# A nanobody against a Leisingera NIPSNAP family protein

The site on this NIPSNAP family protein from Leisingera posed a mixed chemical problem. Its largely helical surface placed aromatic rings (F21, F86, Y88) among acidic residues (D20, E24, D73, D75, E78) and arginines (R17, R32, R82). A binder had to cover nonpolar surface while accommodating charges of both signs.

Target sequence: MLYDLRTYRCRPGTMRRQLDFYAEQGFDAQRRHLGEPLFYGSVETGDVNSYVHLWQYRDAADRQTRRAALYKDPDWLEYRTRGAAFGYQTEQHNTLLRPAAFWTPPHQD

Starting nanobody sequence: DVQLVESGGGLVQPGGSLRLSCAASESSLFKSYVAWYRQGPGEQRELVAVIAPKSETAYADSVKGRFTISRDNAKNMVYLLMSNLRPEDTAVYYCNRKKRNPWGQGTQVTVSS

The predicted pose of the binder on its target:
């Protein structure tokens, strides 16, 4: 399993606007290709103008394939174009992670 | 799945003004992101302007300072006021909420002397 922890920073005062925009314009497209995120939320302390989201893949090839499909989705491309025009985000970082041997992803019924 | 209807296009001289209208017959626009696009002869459809549900706006660089997107919630309308029009603004103009939604017929704007 491969995990992608993504951290996005917003201009002060715009994070809620970015999350609202994403929820309406980008989330369905991203979910369609990447599946359900393991987490999606805002930073409560520290860099408080930031939000984080965590995605799960089988391996690096799976991540490459699903992300390539995402970046061909017209709704995703339009979300990115409109997002650039609004200019809420200032930085983004990601960290690829491997699970510890003892750790198992949260169970579904 | 709701198609939006564009109107207000026409022939204008350079430097002139037009106001385009975007309407939905069966749903409210006041809770939606609505964008104007245009497609010139032989060109790809490109974003012109977008308005958020709470009326924050953003513009493509090519129209910034000349075009204004607005909404009238009472009339369920979104507008594009185009001022100081140039020949390169000649295009079919479309409005849309999401790119996956069906495109309307658009409204032709022609800027010519």
């Amino acid at each position: 399993m491969l995990y992608d922890l993504r951290t996005y920073r917003c201009r002060p005062g715009t994070m809620r606007r970015q999350l609202d925009f994403y929820a309406e314009q980008g989330f369905d497209a991203q979910r369609r290709h990447l599946g359900e995120p393991l987490f999606y939320g805002s930073v409560e302390t520290g860099d408080v103008n930031s939000y984080v989201h965590l995605w799960q893949y089988r391996d690096a090839a799976d991540r490459q394939t699903r992300r390539a499909a995402l970046y061909k989705d017209p709704d995703w491309l339009e979300y990115r174009t409109r997002g650039a025009a609004f200019g809420y985000q200032t930085e983004q970082h990601n960290t690829l992670l491997r699970p510890a041997a003892f750790w198992t992803p949260p169970h579904q019924d | 799945d709701v198609q939006l209807v564009e109107s207000g296009g026409g022939l204008v001289q350079p430097g002139g003004s037009l106001r385009l209208s975007c309407a939905a017959s069966e749903s409210s626009l006041f809770k939606s992101y609505v964008a104007w696009y245009r497609q010139g002869p032989g060109e790809q459809r490109e974003l012109v302007a977008v308005i958020a549900p709470k009326s924050e706006t953003a513009y493509a660089d090519s129209v910034k300072g000349r075009f204004t997107i607005s909404r009238d919630n009472a009339k369920n309308m979104v507008y594009l006021l185009m001022s100081n029009l140039r020949p390169e603004d000649t295009a079919v103009y479309y409005c849309n909420r999401k790119k996956r939604n069906p495109w309307g017929q658009g409204t032709q704007v022609t800027v010519s002397s």

Numbering runs sequentially along each chain and follows no antibody scheme. Every structure and outcome here was computed, and none was measured. Each design was compared with its parent, the best design up to that point.

## Y33L and A35P

In the binder's CDR1, Y33 lay against target F21, E24, Q25 and F86, while A35 only grazed R82. With Y33L and A35P, the predicted interface was much worse than the parent's. No reliable pose emerged. Leucine may have covered too little of the patch, or proline may have distorted the binder's strand.

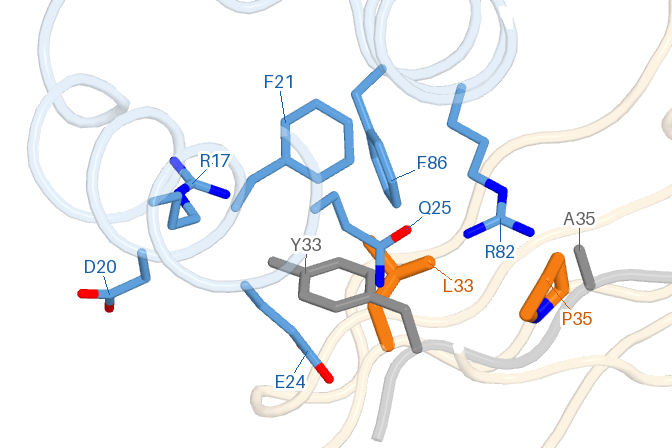
Y33L and A35P near target F21, E24, Q25, R82 and F86, with old side chains gray, new ones orange and target residues blue. Throughout, dashed lines are the polar contacts of just the one model drawn; some don't hold up in repeat predictions, and the text doesn't count them.

## K54R and K99P

Binder K54 in CDR2 had no lasting target contact, and K99 in CDR3 rested on E78. Introducing K54R and K99P improved predicted binding, and this design became the parent. R54 brushed D20, P99 lay against P74 and E78, and binder V50 gained contact with R82. Proline may have stiffened the loop while adding nonpolar contact, although neither mutation was tested alone.

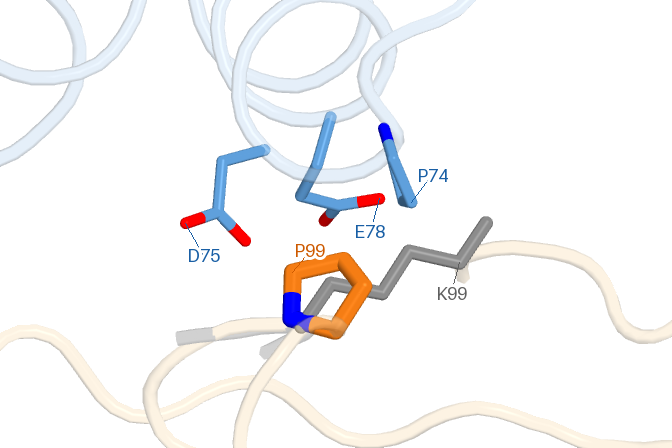
K99P beside target P74, D75 and E78.

## A58S and R100Y

Binder A58 in CDR2 sat against target A85 and F86. R100 in CDR3 formed salt bridges with D73 and D75, despite the nearby positive charge of R32. The computed effect of A58S with R100Y was strongly detrimental. The complex could not be placed with confidence. Tyrosine removed the charge that complemented the aspartates, and serine may have fitted its nonpolar surroundings poorly.

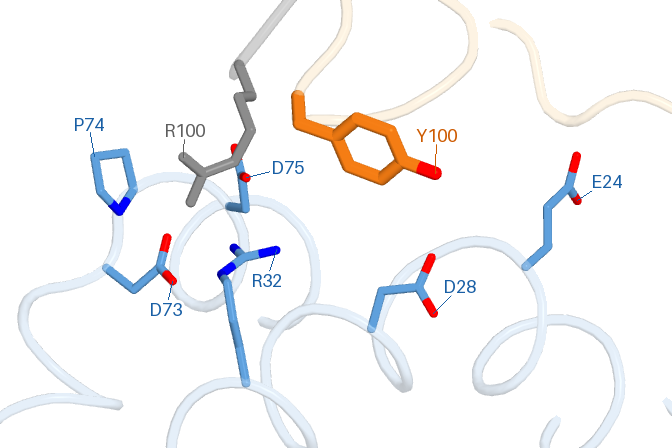
R100Y near target R32, D73, P74 and D75.

## V50T and R97G

Binder V50 in CDR2 touched target R82 and F86, and R97 in CDR3 made a backbone hydrogen bond with R82. After V50T and R97G, the modelled interface was plausibly less stable. T50 kept only F86. G97 made backbone hydrogen bonds with Q25 and R82, but binder residues 56, 98 and 99 each lost a contact. A more polar residue 50 or a looser CDR3 could have been responsible.

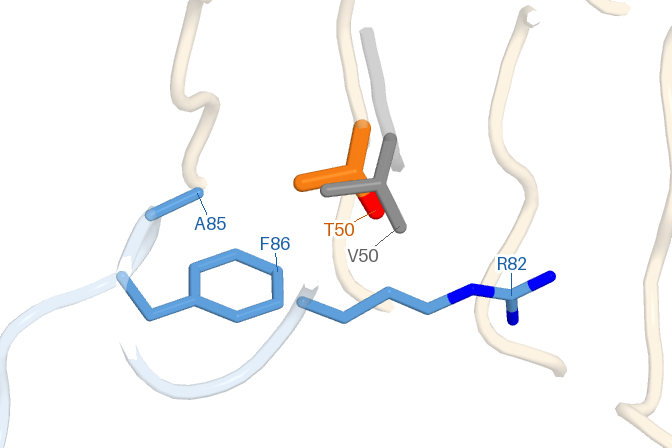
V50T beside target R82, A85 and F86.

## Y33H and E56W

Binder Y33 covered the patch around target F21. E56 in CDR2 paired with R17, hydrogen-bonded to Y88 and touched F86. In the modelled complex, the Y33H/E56W variant bound far less favorably than the parent. H33 kept the packing partners and added hydrogen bonds with E24, whereas W56 only leaned on R17. Binder V50 lost R82 and A52 lost F86, suggesting that CDR2 was less well seated.

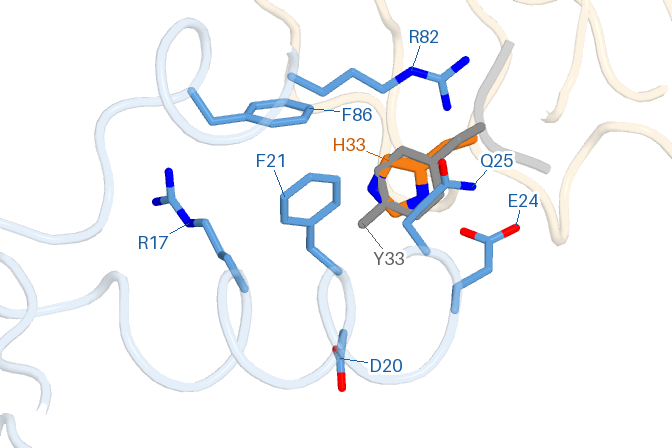
Y33H among target F21, E24, Q25 and F86.

## E56Q and R100N

Binder E56 and R100 formed salt bridges with target R17 and with D73 and D75, respectively. With the neutral amides of E56Q and R100N, the predicted interface was worse than the parent's. Q56 only skimmed its former partners, N100 hydrogen-bonded to both aspartates, and binder K98 lost its bond to the E24 backbone. Neutral hydrogen bonds apparently did not make up for the missing charge pairs.

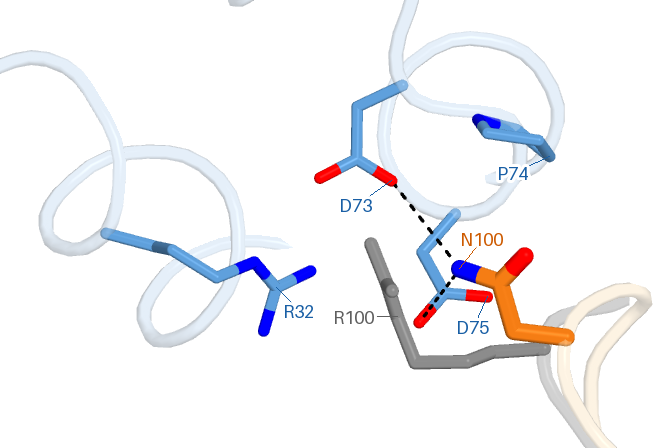
R100N near target R32, D73, P74 and D75.

## E56R and T57L

Binder E56 faced target R17, F86 and Y88, while its neighbor T57 made marginal contact with F86. Introducing E56R and T57L impaired predicted binding. R56 still lay against R17 but now brought two positive charges together, a likely cost. L57 remained peripheral.

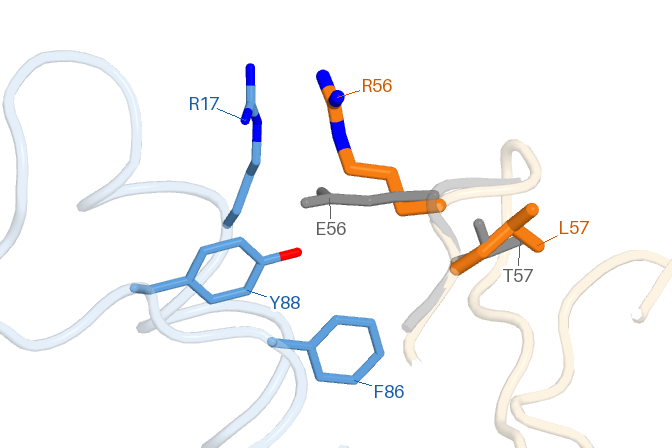
E56R and T57L near target R17, F86 and Y88.

## A58G and P99R

Binder A58 rested on target A85 and F86, and P99 on P74 and E78. The computed effect of A58G with P99R was strongly favorable, making this design the parent. G58 itself hardly touched the target, but adjacent binder Y59 gained a backbone-to-backbone hydrogen bond with A85. R99 made a backbone hydrogen bond with E78.

Removing the methyl group may have let the main chains approach, though its share of the gain was not isolated. The gain came even though binder Y37 lost its packing on E78, and E56 lost its F86 contact and Y88 hydrogen bond.

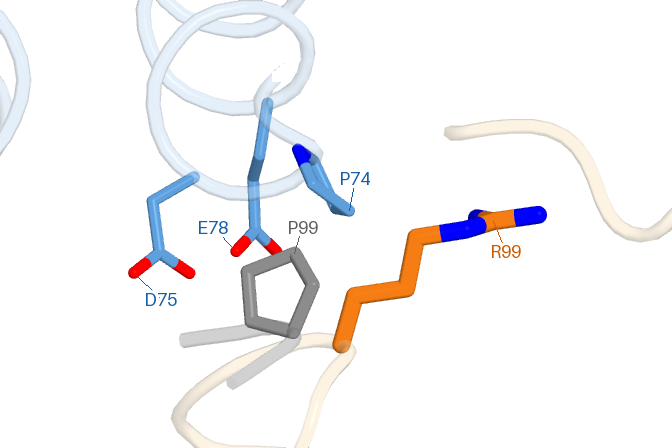
P99R beside target P74, D75 and E78.

## T57V and G58R

Binder T57 lightly touched target F86, and G58 skirted A85 and F86. After T57V and G58R, the modelled interface was plausibly much less stable. No dependable pose was found. Valine is close to threonine in size, so crowding by arginine near the Y59–A85 backbone bond seemed the likelier cause.

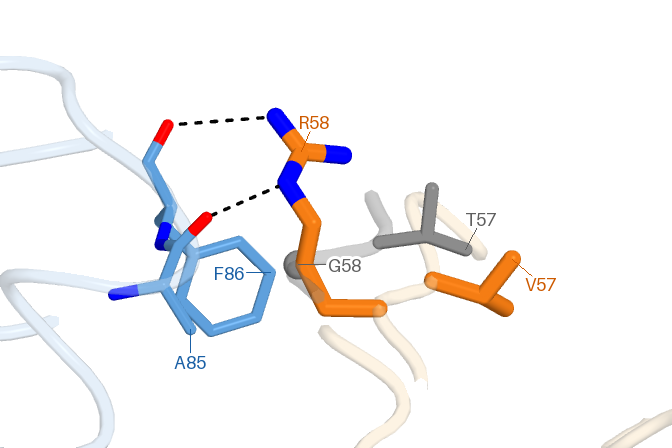
G58R and T57V near target A85 and F86.

## G58F and R100Y

Binder G58 lay near target A85 and F86, and R100 held a salt bridge with D75. The G58F/R100Y variant was modelled as binding far less favorably than the parent. Its placement was uncertain. Both designs containing R100Y fared this way, but both also enlarged residue 58, so lost charge and crowding could not be separated.

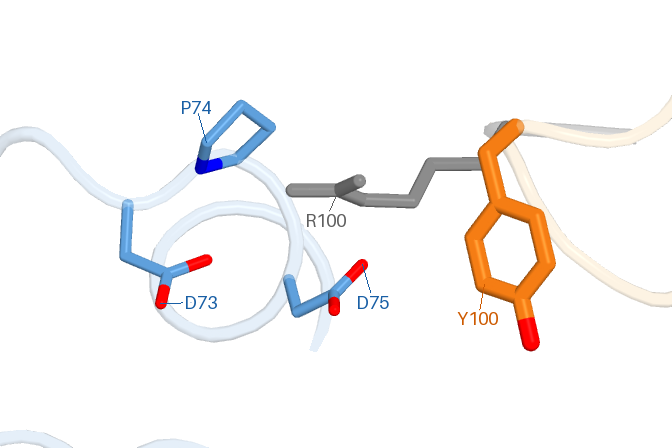
R100Y near target D73, P74 and D75, with the variant laid onto the earlier design's pose.

## Y33K and K98Y

Binder Y33 spanned target F21, E24, Q25 and F86, while K98 in CDR3 grazed Q25, E78 and R82. With Y33K and K98Y, the predicted interface was much worse than the parent's. No convincing pose remained. Lysine might have paired with E24, but was probably a poor substitute for a ring between the phenylalanines. The contribution of Y98 was unresolved.

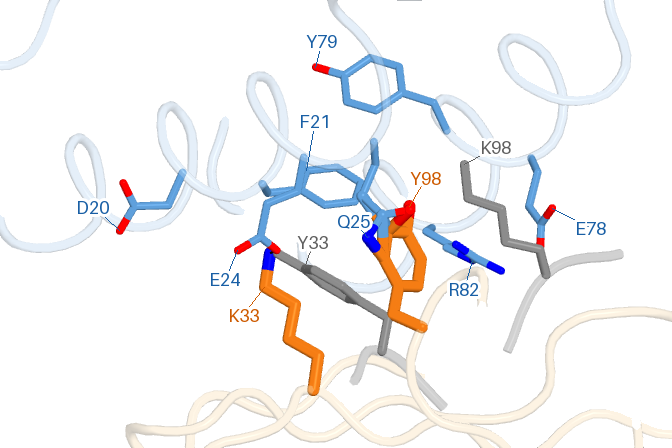
Y33K and K98Y near target F21, E24, Q25, E78 and R82.

## V50A and N96S

Binder V50 lay against target F86, and N96 in CDR3 just reached R82. Introducing V50A and N96S greatly impaired predicted binding. A50 still touched F86, S96 made a backbone hydrogen bond with R82, and binder Y33 and Y37 gained contacts. However, the Y59–A85 and R99–E78 backbone bonds disappeared. The smaller side chains may have shifted how the binder sat.

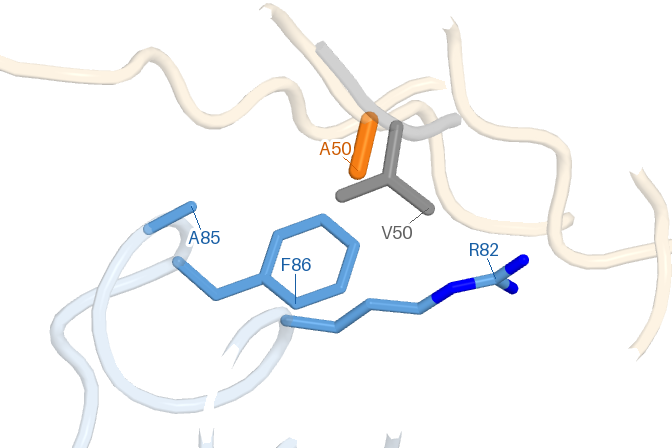
V50A beside target R82, A85 and F86.

## A52F and R99V

Binder A52 in CDR2 touched target F86, and R99 made a backbone hydrogen bond with E78. The computed effect of A52F with R99V was strongly detrimental. The model gave no trustworthy pose. Phenylalanine may have overfilled the space beside F86, or branched valine may have disfavored the CDR3 conformation.

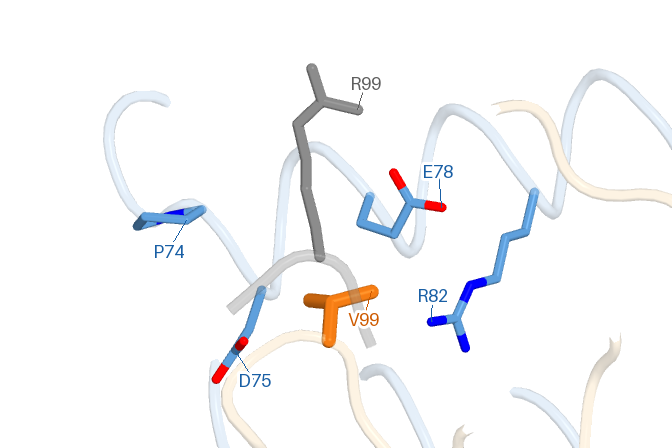
R99V near target P74, D75, E78 and R82.

## K98N and R99P

Binder K98 made only glancing contacts with target Q25, E78 and R82, and R99 had its backbone bond with E78. After K98N and R99P, the modelled interface was plausibly more stable, and this design became the parent. N98 brushed D75 and R82, while P99 rested on E78.

Elsewhere in the binder, Y33 gained a hydrogen bond and R54 a salt bridge with E24, and Y37 regained its packing on E78. A reshaped CDR3 may have helped these residues settle. Proline's return also suggested that the earlier large gain had not depended on keeping R99.

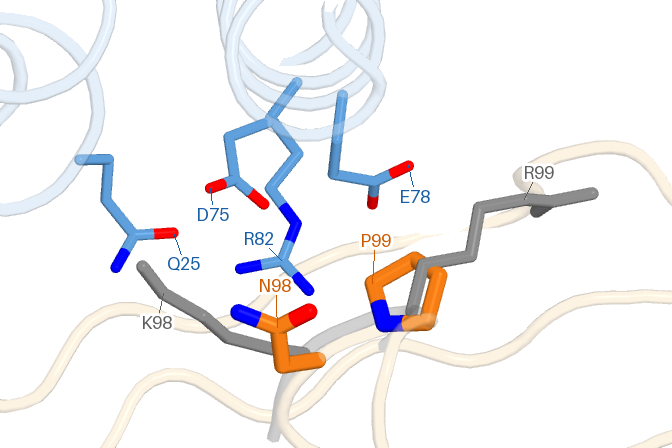
R99P and K98N near target Q25, D75, E78 and R82.

## E56M and N98K

In this parent, binder E56 simply lay against target R17, and N98 lightly touched D75 and R82. The E56M/N98K variant was modelled as binding less favorably. M56 kept the R17 contact, and K98 grazed R82. These small contact changes did not explain the decline, though losing a negative charge near R17 may have contributed.

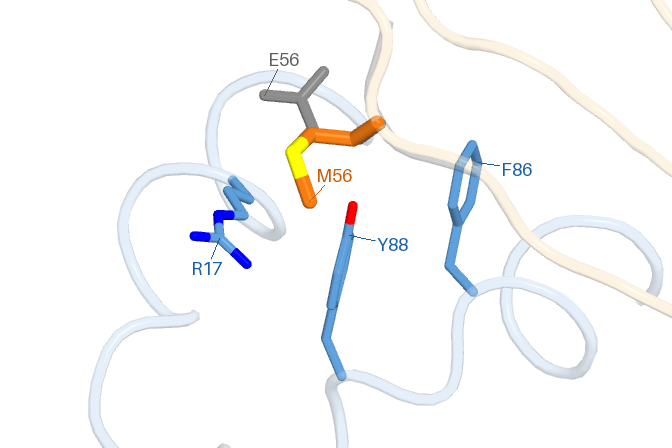
E56M near target R17, F86 and Y88.

## Y33F and R54Q

Besides its ring contacts, binder Y33 hydrogen-bonded to target E24, and R54 formed salt bridges with D20 and E24. With Y33F and R54Q, the predicted interface was worse than the parent's. F33 kept the packing but lost the hydrogen bond, and Q54 had no persistent partner. Binder E56 gained contact with Y88, apparently too little to offset the losses at the acidic patch.

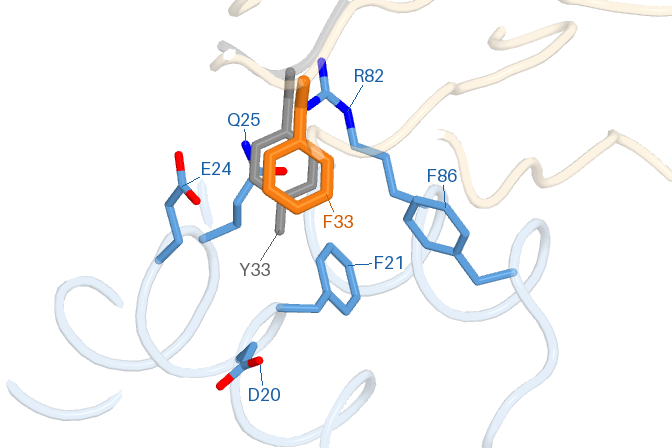
Y33F among target D20, F21, E24, Q25 and F86.

## Y33F and N98R

Binder Y33 packed around target F21 and bonded to E24, while N98 sat loosely by D75 and R82. Introducing Y33F and N98R greatly impaired predicted binding. F33 again kept only its packing. R98 formed a salt bridge with E24 and a hydrogen bond to its backbone, but binder R54 lost both salt bridges. The two arginines may have competed for E24.

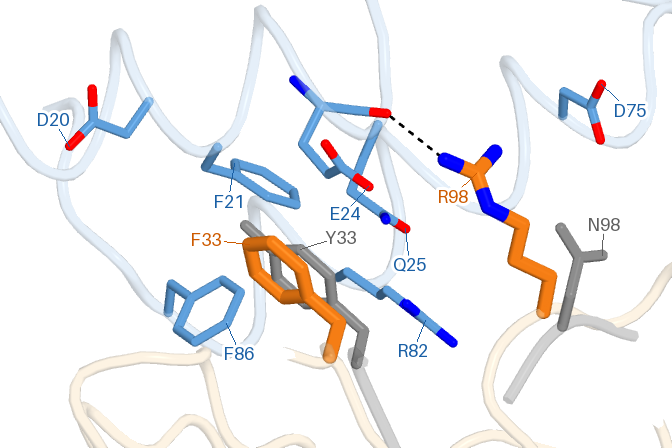
Y33F and N98R near target D20, F21, E24, D75 and R82.

## The resulting design

The best design was the K98N/R99P variant, which carried K54R, A58G, K98N and K99P relative to the start. Its interface was confidently modelled, and its predicted binding was far better than the starting nanobody's.

Final sequence: DVQLVESGGGLVQPGGSLRLSCAASESSLFKSYVAWYRQGPGEQRELVAVIAPRSETGYADSVKGRFTISRDNAKNMVYLLMSNLRPEDTAVYYCNRNPRNPWGQGTQVTVSS

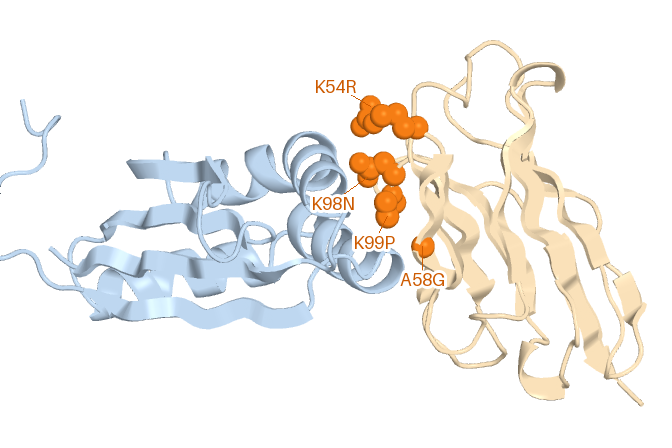
The final complex, with the target pale blue, the binder pale orange and side chains that differ from the start shown as orange spheres.

## What this target wants from a binder

Because mutations came in pairs, preferences at single positions remained inferences. The predictions favored tyrosine at binder position 33, with its ring against target F21 and F86 and its hydroxyl available to E24. Compact, nonpolar V50 and A52 covered F86, while glycine at 58 appeared to leave room for the Y59–A85 backbone bond. Framework Y37 and L47, never varied, engaged target E78, T81 and R82, and binder R97 made a backbone bond with R82.

Around this core, the predictions favored complementary charges: binder R54 at D20 and E24, E56 near R17, and R100 at D73 and D75. In CDR3, they favored neutral N98 together with P99 against target E78.

They argued against bulk at binder positions 52 and 58, a smaller or more polar residue at 50, replacing Y33, removing or reversing the charges at 54, 56 and 100, and adding an arginine at 98 that could compete for target E24.